# Redesigning an antibody against a DUF4183 domain protein

The target is a DUF4183 domain-containing protein from Bacillales.

Target sequence: MALKIMKLAVFATTNVTANPVVSTFFYENAAQVVGAGTITIPVESFWTDTGANASTLPALTTNNSFFNVFINGIQQMGNLLAYTPGDTGTGQLVVTVPEGSTVEAGVPIVLSVTNYTPAAATDILT

Starting antibody Fv, numbered sequentially along each chain: VH: EVQLVESGGGLVQPGGSLRLSCAASGYTFSGYGTNWVRQAPGKGLEWVGDITPGNDKTNYNQNFKDRFTISRDKSKNTAYLQMNSLRAEDTAVYYCARGFPKGRGGIIIDYWGQGTLVTVSS VL: DIQMTQSPSSLSASVGDRVTITCRASESISDDGRNYLNWFQQKPGKAPKLLIYSADRLQSGVPSRFSGSGSGTDFTLTISSLQPEDFATYYCHQSYDTVSAFGQGTKVEIK

Structure prediction before any mutation:
């Protein structure tokens, strides 16, 4: 009599949620910067999307985050950007202005930070 | 804790020169501007000038821009005020103060050092 | 340059009094609904301390009896109920121009 291995029938359904949190920060460039140069924006210098004063640049969730920077509505290449999360005194955005470029005083700079906290709930039926 | 500590004050003769230092700690120095503000004995506050973050652009009260120069060394977290051609009326307590830009124009000053006394007399 | 004029230059008041200090700019220091006027407190022998920025925003750690108002060229600092620790000199400051300026100060003394 040969040994028989019994296979278990398993059903799984998984509900996945992405759970995005978007934080948007607004700055008005204080002075003309002619490249090559930089624009350094501490968190205190930003307004939030509700018009309140910003106090924290959020940490970037590992492998589940991104940020974008727009100058006068134009998205900036990531290699021109340095994002430092943190509270007042620490959090900042640095934008590199390459040679041949100019950012005028009064130009809006928008920073959008997206963090995800994905969740999955799996139901197993046997 | 945000801290600014001025040093380099003292007695100097008219026509002389003096360099003040402002040592900063407790914040990302490169991301904030540094202001210099003076106060003559028994008088009010007088803005001397600042150095803005990012491009290190300097701005001066026009009464000083020929004689005073603001600079900083980001590697030492230190700002400087170079004062030349000093006069008796330059006798004052000199403060350094941290600031950040908000909208167009100038810098909002939020933290001050304790000041250093400069006396210009014969 | 934008000149800042405070009124009065000094006042005497008792603990519990409501105190009002005014600041006038030589030209508008408001833009897009933002006010570039800040208030500082200085006690004798001490460095100034920020009380209010953007005309009406209270700095962290500042008691709620302090308030600010105004727009354009005319601004007001109000202390709703004066306390013993509030006897000091108060300065307004414009941050509208890259060349900023302080008012001449208002000394608040004990009556």
């Amino acid at each position: 009599m040969a040994l028989k291995i019994m296979k278990l029938a398993v059903f799984a359904t998984t509900n996945v949620t992405a759970n995005p949190v978007v934080s948007t920060f607004f700055y008005e460039n204080a002075a003309q910067v002619v490249g090559a140069g930089t624009i350094t924006i501490p968190v205190e210098s930003f307004w939030t999307d509700t018009g309140a004063n910003a106090s924290t640049l959020p940490a970037l969730t590992t492998n589940n985050s991104f940020f974008n920077v727009f100058i006068n509505g134009i998205q900036q290449m990531g290699n021109l950007l340095a994002y430092t999360p943190g509270d007042t005194g620490t959090g900042q955005l640095v934008v590199t202005v390459p040679e041949g470029s100019t950012v005028e005083a009064g130009v809006p700079i928008v920073l959008s930070v997206t963090n995800y906290t994905p969740a999955a709930a799996t139901d197993i039926l046997t | 804790e945000v801290q600014l500590v001025e040093s380099g004050g003292g007695l100097v003769q008219p026509g002389g020169s003096l360099r003040l230092s402002c040592a900063a700690s407790g914040y990302t120095f490169s991301g904030y501007g540094t202001n210099w503000v003076r106060q003559a004995p028994g008088k009010g506050l007088e803005w001397v000038g600042d150095i803005t973050p990012g491009n290190d652009k300097t701005n001066y009260n026009q009464n000083f821009k020929d004689r005073f120069t603001i600079s900083r060394d980001k590697s030492k977290n230190t700002a400087y005020l170079q004062m030349n051609s000093l006069r008796a009326e330059d006798t004052a307590v000199y403060y350094c103060a941290r600031g950040f830009p908000k909208g167009r124009g100038g810098i909002i000053i939020d933290y001050w050092g304790q000041g250093t006394l400069v006396t210009v007399s014969s | 340059d934008i000149q800042m004029t405070q009124s009065p230059s000094s006042l005497s008041a008792s603990v519990g009094d409501r105190v009002t200090i005014t600041c006038r700019a030589s030209e508008s220091i408001s833009d897009d609904g933002r006010n570039y006027l800040n208030w500082f407190q200085q006690k004798p022998g001490k460095a100034p301390k920020l009380l209010i920025y953007s005309a009406d925003r209270l700095q962290s750690g500042v008691p709620s009896r302090f308030s600010g108002s105004g727009s354009g060229t005319d601004f007001t600092l109000t202390i709703s109920s004066l306390q013993p620790e509030d006897f000091a000199t108060y300065y307004c400051h414009q941050s509208y121009d890259t060349v900023s300026a302080f008012g001449q100060g208002t000394k608040v003394e004990i009556k």

All structures and binding effects described here are predicted by computation, and none is measured in an experiment.

## The heavy-chain loops and light-chain CDR-L3

Trial 1 makes two swaps in CDR-H1: heavy-chain threonine 28 to tyrosine and tyrosine 32 to leucine. The variant ranks far worse than the starting design. Originally, Thr28 hydrogen-bonds to the backbone of target Gly89 through both its own backbone and its side chain. Tyr32 lies against target Pro42, Glu44 and Gly89, and hydrogen-bonds to the latter two. The variant cannot be placed reliably on the target, perhaps because these attachments are disrupted, though neither swap can be blamed alone.

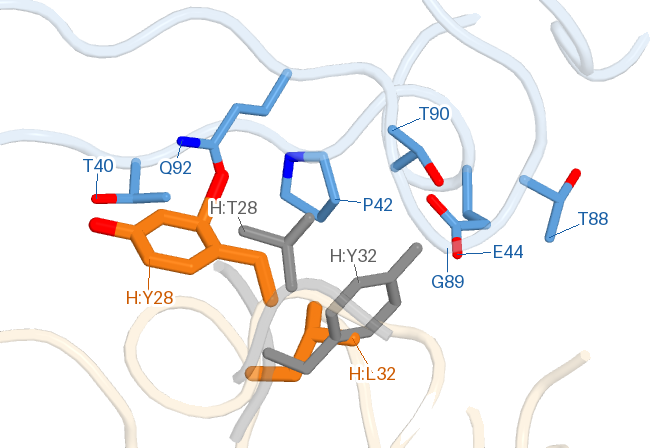
Heavy-chain tyrosine 32 to leucine and threonine 28 to tyrosine, with old side chains gray, new ones orange and target residues, including Pro42, Glu44 and Gly89, blue. In every panel, a dashed line is a polar contact in that particular model; a bond that most other predictions lack is treated as absent in the text.

Trial 2 changes heavy-chain glycine 31 to lysine in CDR-H1 and glycine 103 to asparagine in CDR-H3. The pair is expected to hurt binding greatly. Gly31 only grazes target Thr40, Pro42 and Gln92, while Gly103 skirts target Glu28, Ala30 and Trp47. Glycine fits tight spaces and unusual backbone turns, which may matter here, but the new complex is too uncertain to show it.

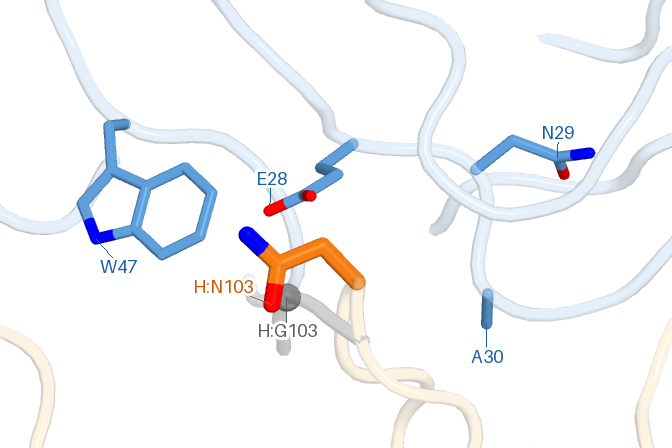
Heavy-chain glycine 103 to asparagine, overlaid on the earlier design's pose near target Glu28, Ala30 and Trp47.

Trial 3 swaps light-chain serine 100 to glycine in CDR-L3. It ranks better and becomes the best design so far. Neither residue makes a lasting contact with the target, so the contacts do not explain the gain. An indirect effect on loop shape is possible.

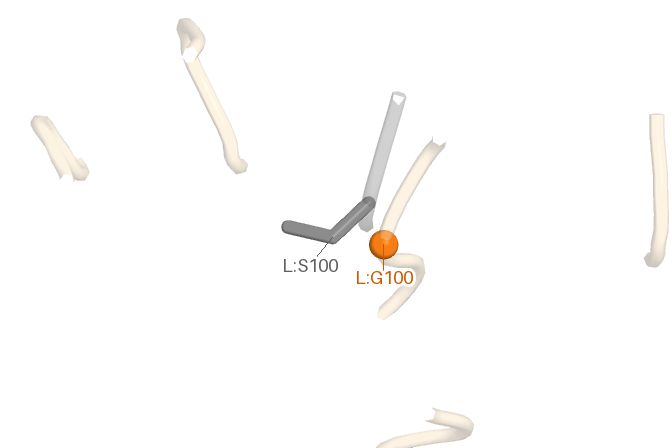
Light-chain serine 100 to glycine, with no target residue near enough to draw.

Trial 4 changes heavy-chain lysine 102 to leucine in CDR-H3, giving a far poorer predicted binder. Lys102 rests against target Ser45 and Trp47 and hydrogen-bonds to target Asn53 and the backbone of Glu44 and Phe46. Its long hydrocarbon stem suits packing, while its charged tip suits carbonyl oxygens. Leucine has no such tip, which may be why no dependable arrangement of the complex emerges.

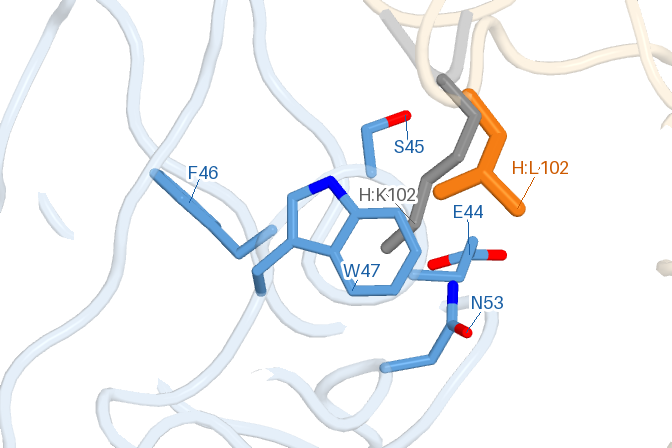
Heavy-chain lysine 102 to leucine beside target Glu44, Phe46, Trp47 and Asn53.

Trial 5 combines three heavy-chain swaps: serine 30 to aspartate, glycine 33 to serine and lysine 102 to leucine. The result ranks far worse. Leu102 keeps the packing with target Ser45 and Trp47 but loses lysine's hydrogen bonds, suggesting that packing alone is insufficient. In CDR-H1, Asp30 only brushes the target and Ser33 makes no stable contact. Heavy-chain Tyr27 and Thr28 also release target Gly89, and new hydrogen bonds to target Gln92 and Gln32 evidently do not compensate.

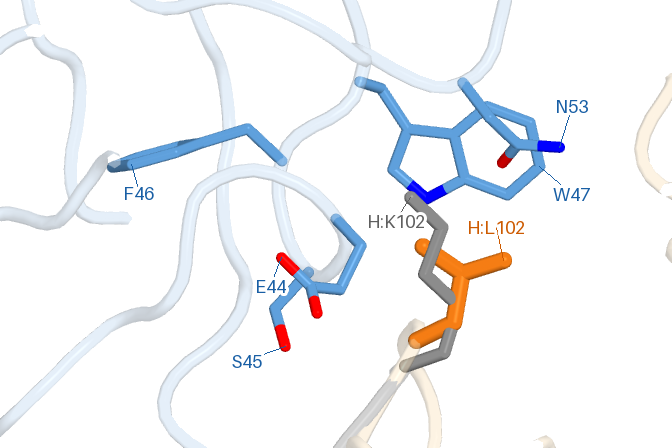
Heavy-chain lysine 102 to leucine among target Glu44, Ser45, Phe46, Trp47 and Asn53.

## The target's Thr40 strand and Gly89 loop

Trial 6 changes heavy-chain proline 53 to glutamate and glycine 54 to glutamine in CDR-H2. These swaps are expected to help, and they join light-chain Gly100 in the best design so far. Position 53 stays at the fringe of target Thr40. Where Gly54 used its backbone to bond to target Thr38, Gln54 hydrogen-bonds to the backbone of Thr40. Heavy-chain Lys102 also gains packing against target Asn53. A polar side chain reaching the strand's backbone is a plausible benefit, although the trial does not separate the swaps.

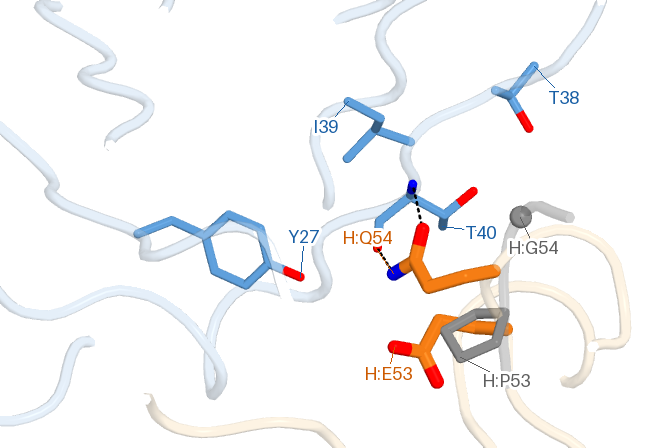
Heavy-chain glycine 54 to glutamine and proline 53 to glutamate beside target Thr38, Ile39 and Thr40.

Trial 7 swaps heavy-chain threonine 28 to aspartate, and the design ranks far worse. The bond between the backbones of this residue and target Gly89 survives, but the side-chain hydrogen bond disappears. Threonine's hydroxyl can donate a hydrogen bond, whereas charged aspartate cannot. The lost bond, perhaps together with the added charge, is the likely cost.

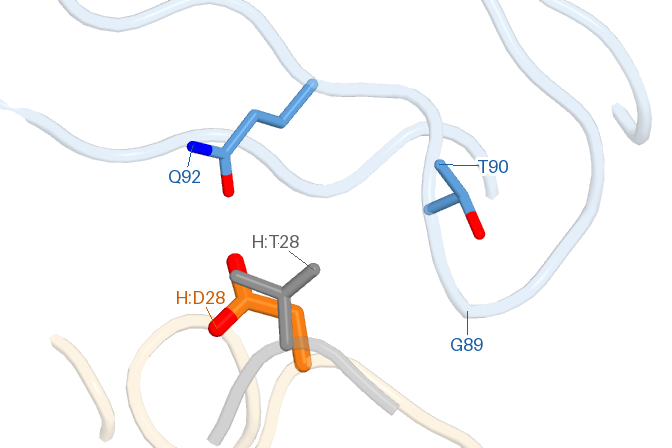
Heavy-chain threonine 28 to aspartate near target Gly89, Thr90 and Gln92.

## The target's Glu44 helix and its surroundings

Trial 8 pairs heavy-chain phenylalanine 100 to leucine, in CDR-H3, with light-chain tyrosine 36 to valine, in CDR-L1. This is a much poorer predicted binder. Leu100 still packs against target Glu44 and Ser45, while Val36 loses tyrosine's faint contact with target Trp47. Elsewhere, heavy-chain Gln54 loses its bond to target Thr40, and heavy-chain Pro101 no longer packs against target Ala30. Heavy-chain Arg104 gains a salt bridge to target Glu28, showing that an attractive new contact can accompany a poorer overall prediction.

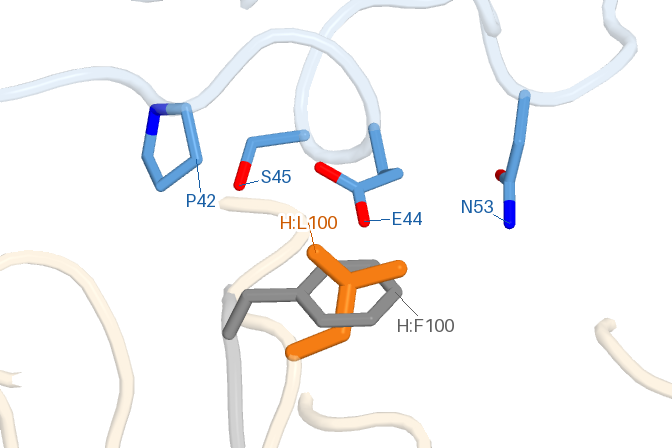
Heavy-chain phenylalanine 100 to leucine beside target Pro42, Glu44, Ser45 and Asn53.

Trial 9 changes heavy-chain threonine 28 to glutamate, asparagine 55 to proline and arginine 104 to serine. Together they are expected to hurt badly. Like aspartate, Glu28 on the heavy chain keeps only the backbone bond to target Gly89. In CDR-H2, Pro55 trades a hydrogen bond to the backbone of target Thr38 for packing against Ala31, and neighbouring heavy-chain Gln54 loses its bond to target Thr40. Position 104 remains marginal. The damage may therefore come from both CDR-H1 and CDR-H2.

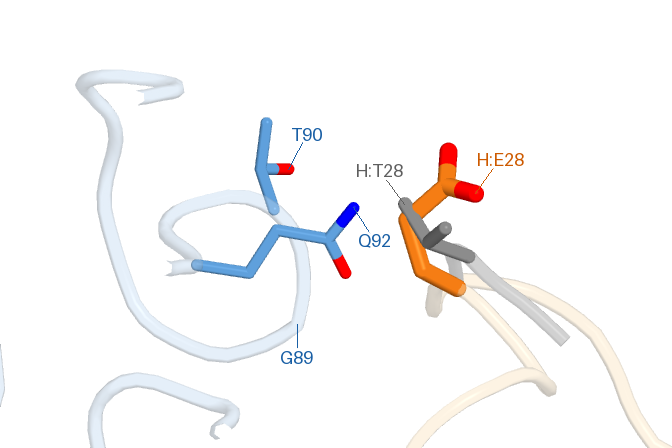
Heavy-chain threonine 28 to glutamate near target Gly89, Thr90 and Gln92.

Trial 10 swaps light-chain arginine 34 to lysine in CDR-L1. It ranks about the same, so the best design so far keeps arginine. Lysine preserves the packing against target Trp47 but loses the salt bridge to target Glu28, suggesting that this bridge contributes little.

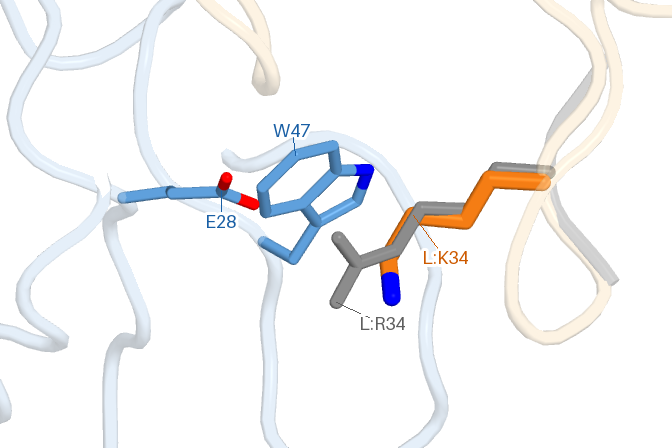
Light-chain arginine 34 to lysine beside target Glu28 and Trp47.

Trial 11 changes heavy-chain lysine 102 to leucine and arginine 104 to histidine. The variant ranks far below the best design so far. Its placement is unreliable, so new contacts cannot be read. Arg104 only grazed target Glu28, and trial 4 shows that the leucine swap can cause a large drop unaided.

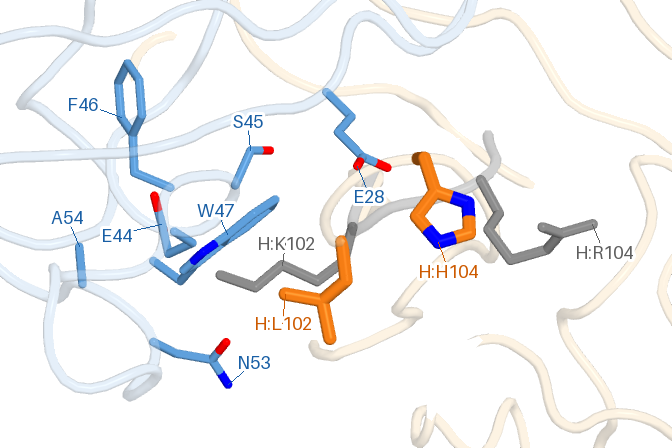
Heavy-chain lysine 102 to leucine and arginine 104 to histidine near target Glu28, Glu44, Trp47 and Asn53.

Trial 12 makes the single swap of heavy-chain phenylalanine 100 to leucine. It is expected to hurt severely. Phe100 lies against target Glu44 and Ser45, whereas the variant yields no trustworthy complex. Read alongside trial 8, this suggests that the broad, flat ring supports the fit against the helix better than a smaller, branched side chain.

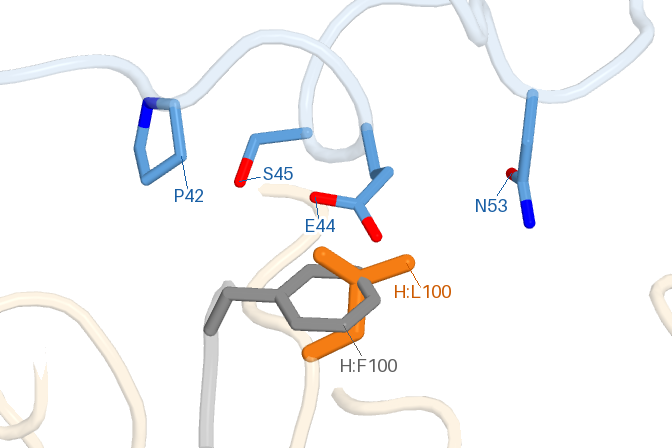
Heavy-chain phenylalanine 100 to leucine with target Pro42, Glu44, Ser45 and Asn53.

Trial 13 changes heavy-chain glycine 103 to serine and produces a poorer predicted binder. Serine turns a glancing contact with target Glu28 into a hydrogen bond, and light-chain Arg57 gains one to the backbone of target Gly51. These additions do not explain the decline. The loop may need glycine's flexibility, which would also fit trial 2.

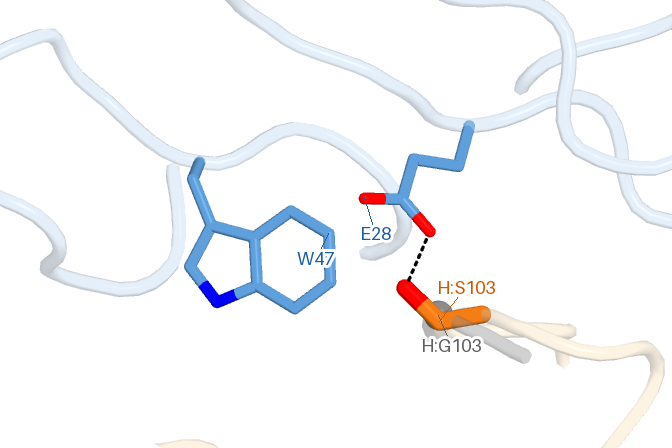
Heavy-chain glycine 103 to serine beside target Glu28 and Trp47.

## CDR-H2, CDR-H1 and the light-chain edge

Trial 14 changes heavy-chain glutamate 53 to proline, glutamine 54 to glycine and aspartate 56 to glutamate. It ranks worse. The first two swaps restore the starting residues: Pro53 packs against target Thr40, but Gly54 lacks the hydrogen bond to that residue's backbone. Heavy-chain Phe100 also loses its packing with target Ser45. Position 56 makes no persistent contact in either form. The result supports a role for the bond from position 54 without isolating it.

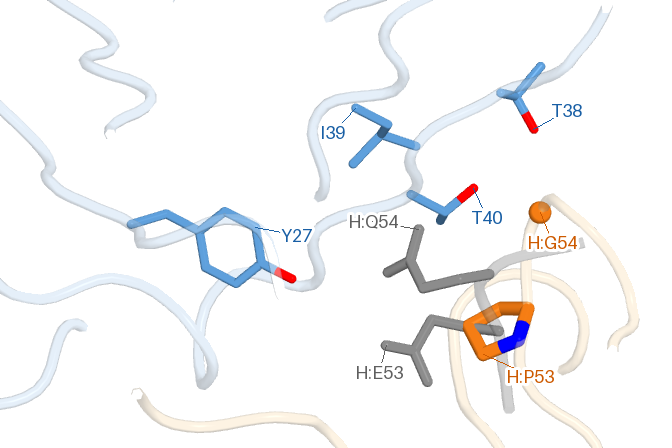
Heavy-chain glutamine 54 to glycine and glutamate 53 to proline near target Thr38, Ile39 and Thr40.

Trial 15 swaps heavy-chain tyrosine 32 to phenylalanine, which is expected to hurt. The ring still sits against target Pro42, Glu44 and Gly89, but the hydrogen bonds to Glu44 and the Gly89 backbone vanish. Heavy-chain Lys102 also stops packing against target Asn53. Since the swap removes only a hydroxyl, that group appears valuable for linking the target's helix and loop.

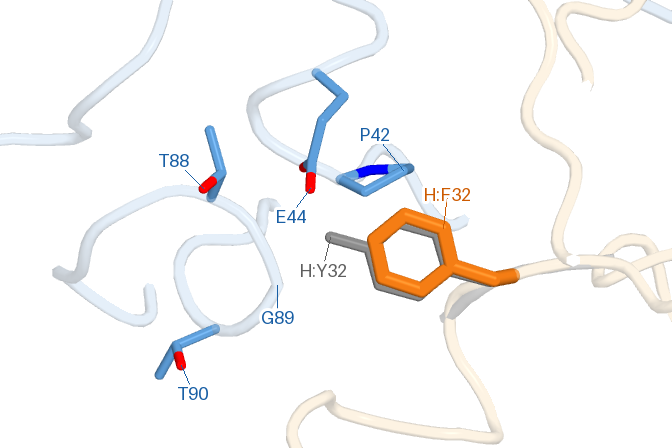
Heavy-chain tyrosine 32 to phenylalanine among target Pro42, Glu44 and Gly89.

Trial 16 changes heavy-chain serine 30 to tyrosine and lysine 102 to phenylalanine. A far poorer predicted binder results. Ser30 had only a slight contact with target Thr40, and the variant's contacts are too uncertain to describe. Like leucine, phenylalanine cannot replace lysine's hydrogen bonds, though added bulk at position 30 may also contribute.

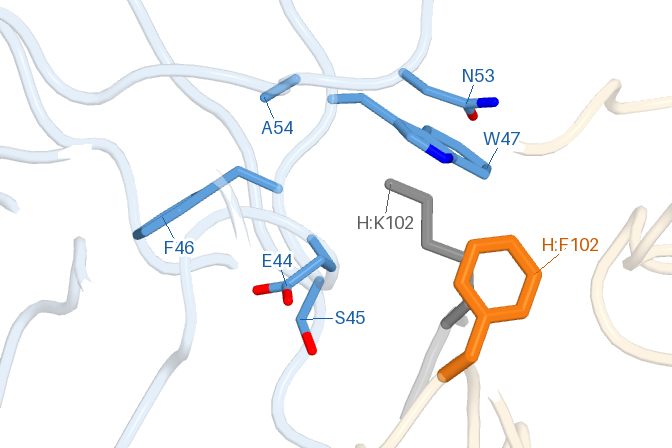
Heavy-chain lysine 102 to phenylalanine near target Glu44, Phe46, Trp47 and Asn53.

Trial 17 combines heavy-chain glutamine 54 to aspartate with two light-chain swaps: tyrosine 53 to leucine in the framework and arginine 57 to proline in CDR-L2. The design ranks better, and all three are kept. Asp54 retains the bond to the backbone of target Thr40 and adds packing against Ile39, while heavy-chain Asn55 settles against target Gly37.

On the light chain, Leu53 only brushes target Asn53, where tyrosine had packed, and position 57 shifts its faint contact from target Gly51 to Asn53. Heavy-chain Lys102 loses its packing with target Asn53, and light-chain Arg34 loses its salt bridge to target Glu28. A closer fit along the strand may outweigh these losses, but no single swap can take the credit.

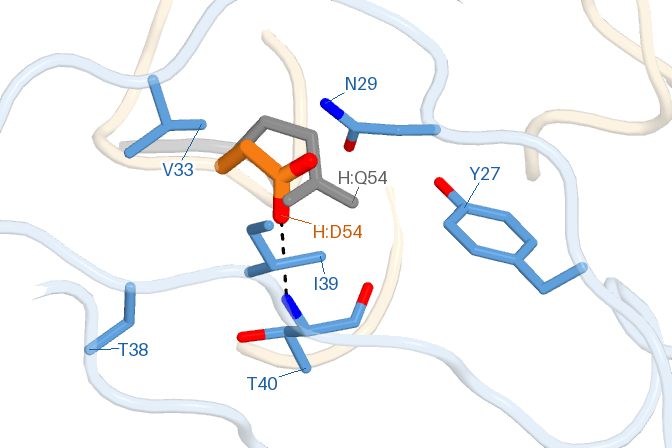
Heavy-chain glutamine 54 to aspartate beside target Thr38, Ile39 and Thr40.

## The whole interface

The design from trial 17 is the best overall. It ranks far better than the start, and its interface is predicted with confidence. It carries heavy-chain Glu53 and Asp54 with light-chain Leu53, Pro57 and Gly100.

Final design: VH: EVQLVESGGGLVQPGGSLRLSCAASGYTFSGYGTNWVRQAPGKGLEWVGDITEDNDKTNYNQNFKDRFTISRDKSKNTAYLQMNSLRAEDTAVYYCARGFPKGRGGIIIDYWGQGTLVTVSS VL: DIQMTQSPSSLSASVGDRVTITCRASESISDDGRNYLNWFQQKPGKAPKLLILSADPLQSGVPSRFSGSGSGTDFTLTISSLQPEDFATYYCHQSYDTVGAFGQGTKVEIK

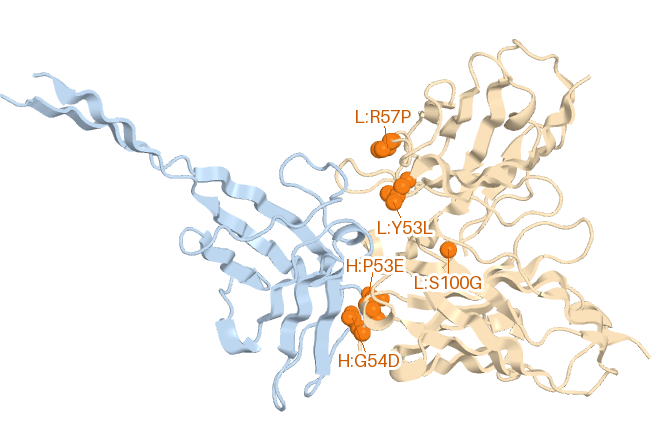
The final complex, with the target pale blue, the binder pale orange and side chains that differ from the start as orange spheres.

The predictions favor an interface carried mainly by the heavy chain. In CDR-H1, they favor the hydroxyl groups of Thr28 and Tyr32, which bond to the backbone of target Gly89, with Tyr32 also reaching target Glu44. In CDR-H3, they favor aromatic Phe100 against the helix, Lys102 donating hydrogen bonds to the target backbone, and flexible Gly103. Heavy-chain Arg98 keeps a salt bridge to target Glu44, although no trial tests its importance.

The room for predicted improvement lies around this core. In CDR-H2, the favored combinations place a polar side chain at heavy-chain position 54, able to bond to the backbone of target Thr40. On the light chain, glycine is preferred to serine at position 100, and either arginine or lysine at position 34 can lie against target Trp47.

The predictions argue against acidic residues at heavy-chain position 28, losing the hydroxyl at 32, leucine at 100 and purely hydrophobic side chains at 102. They also show no clear reward for contacts with target Glu28, and consistently favor keeping the side-chain hydrogen bonds that reach the target's backbone from the core.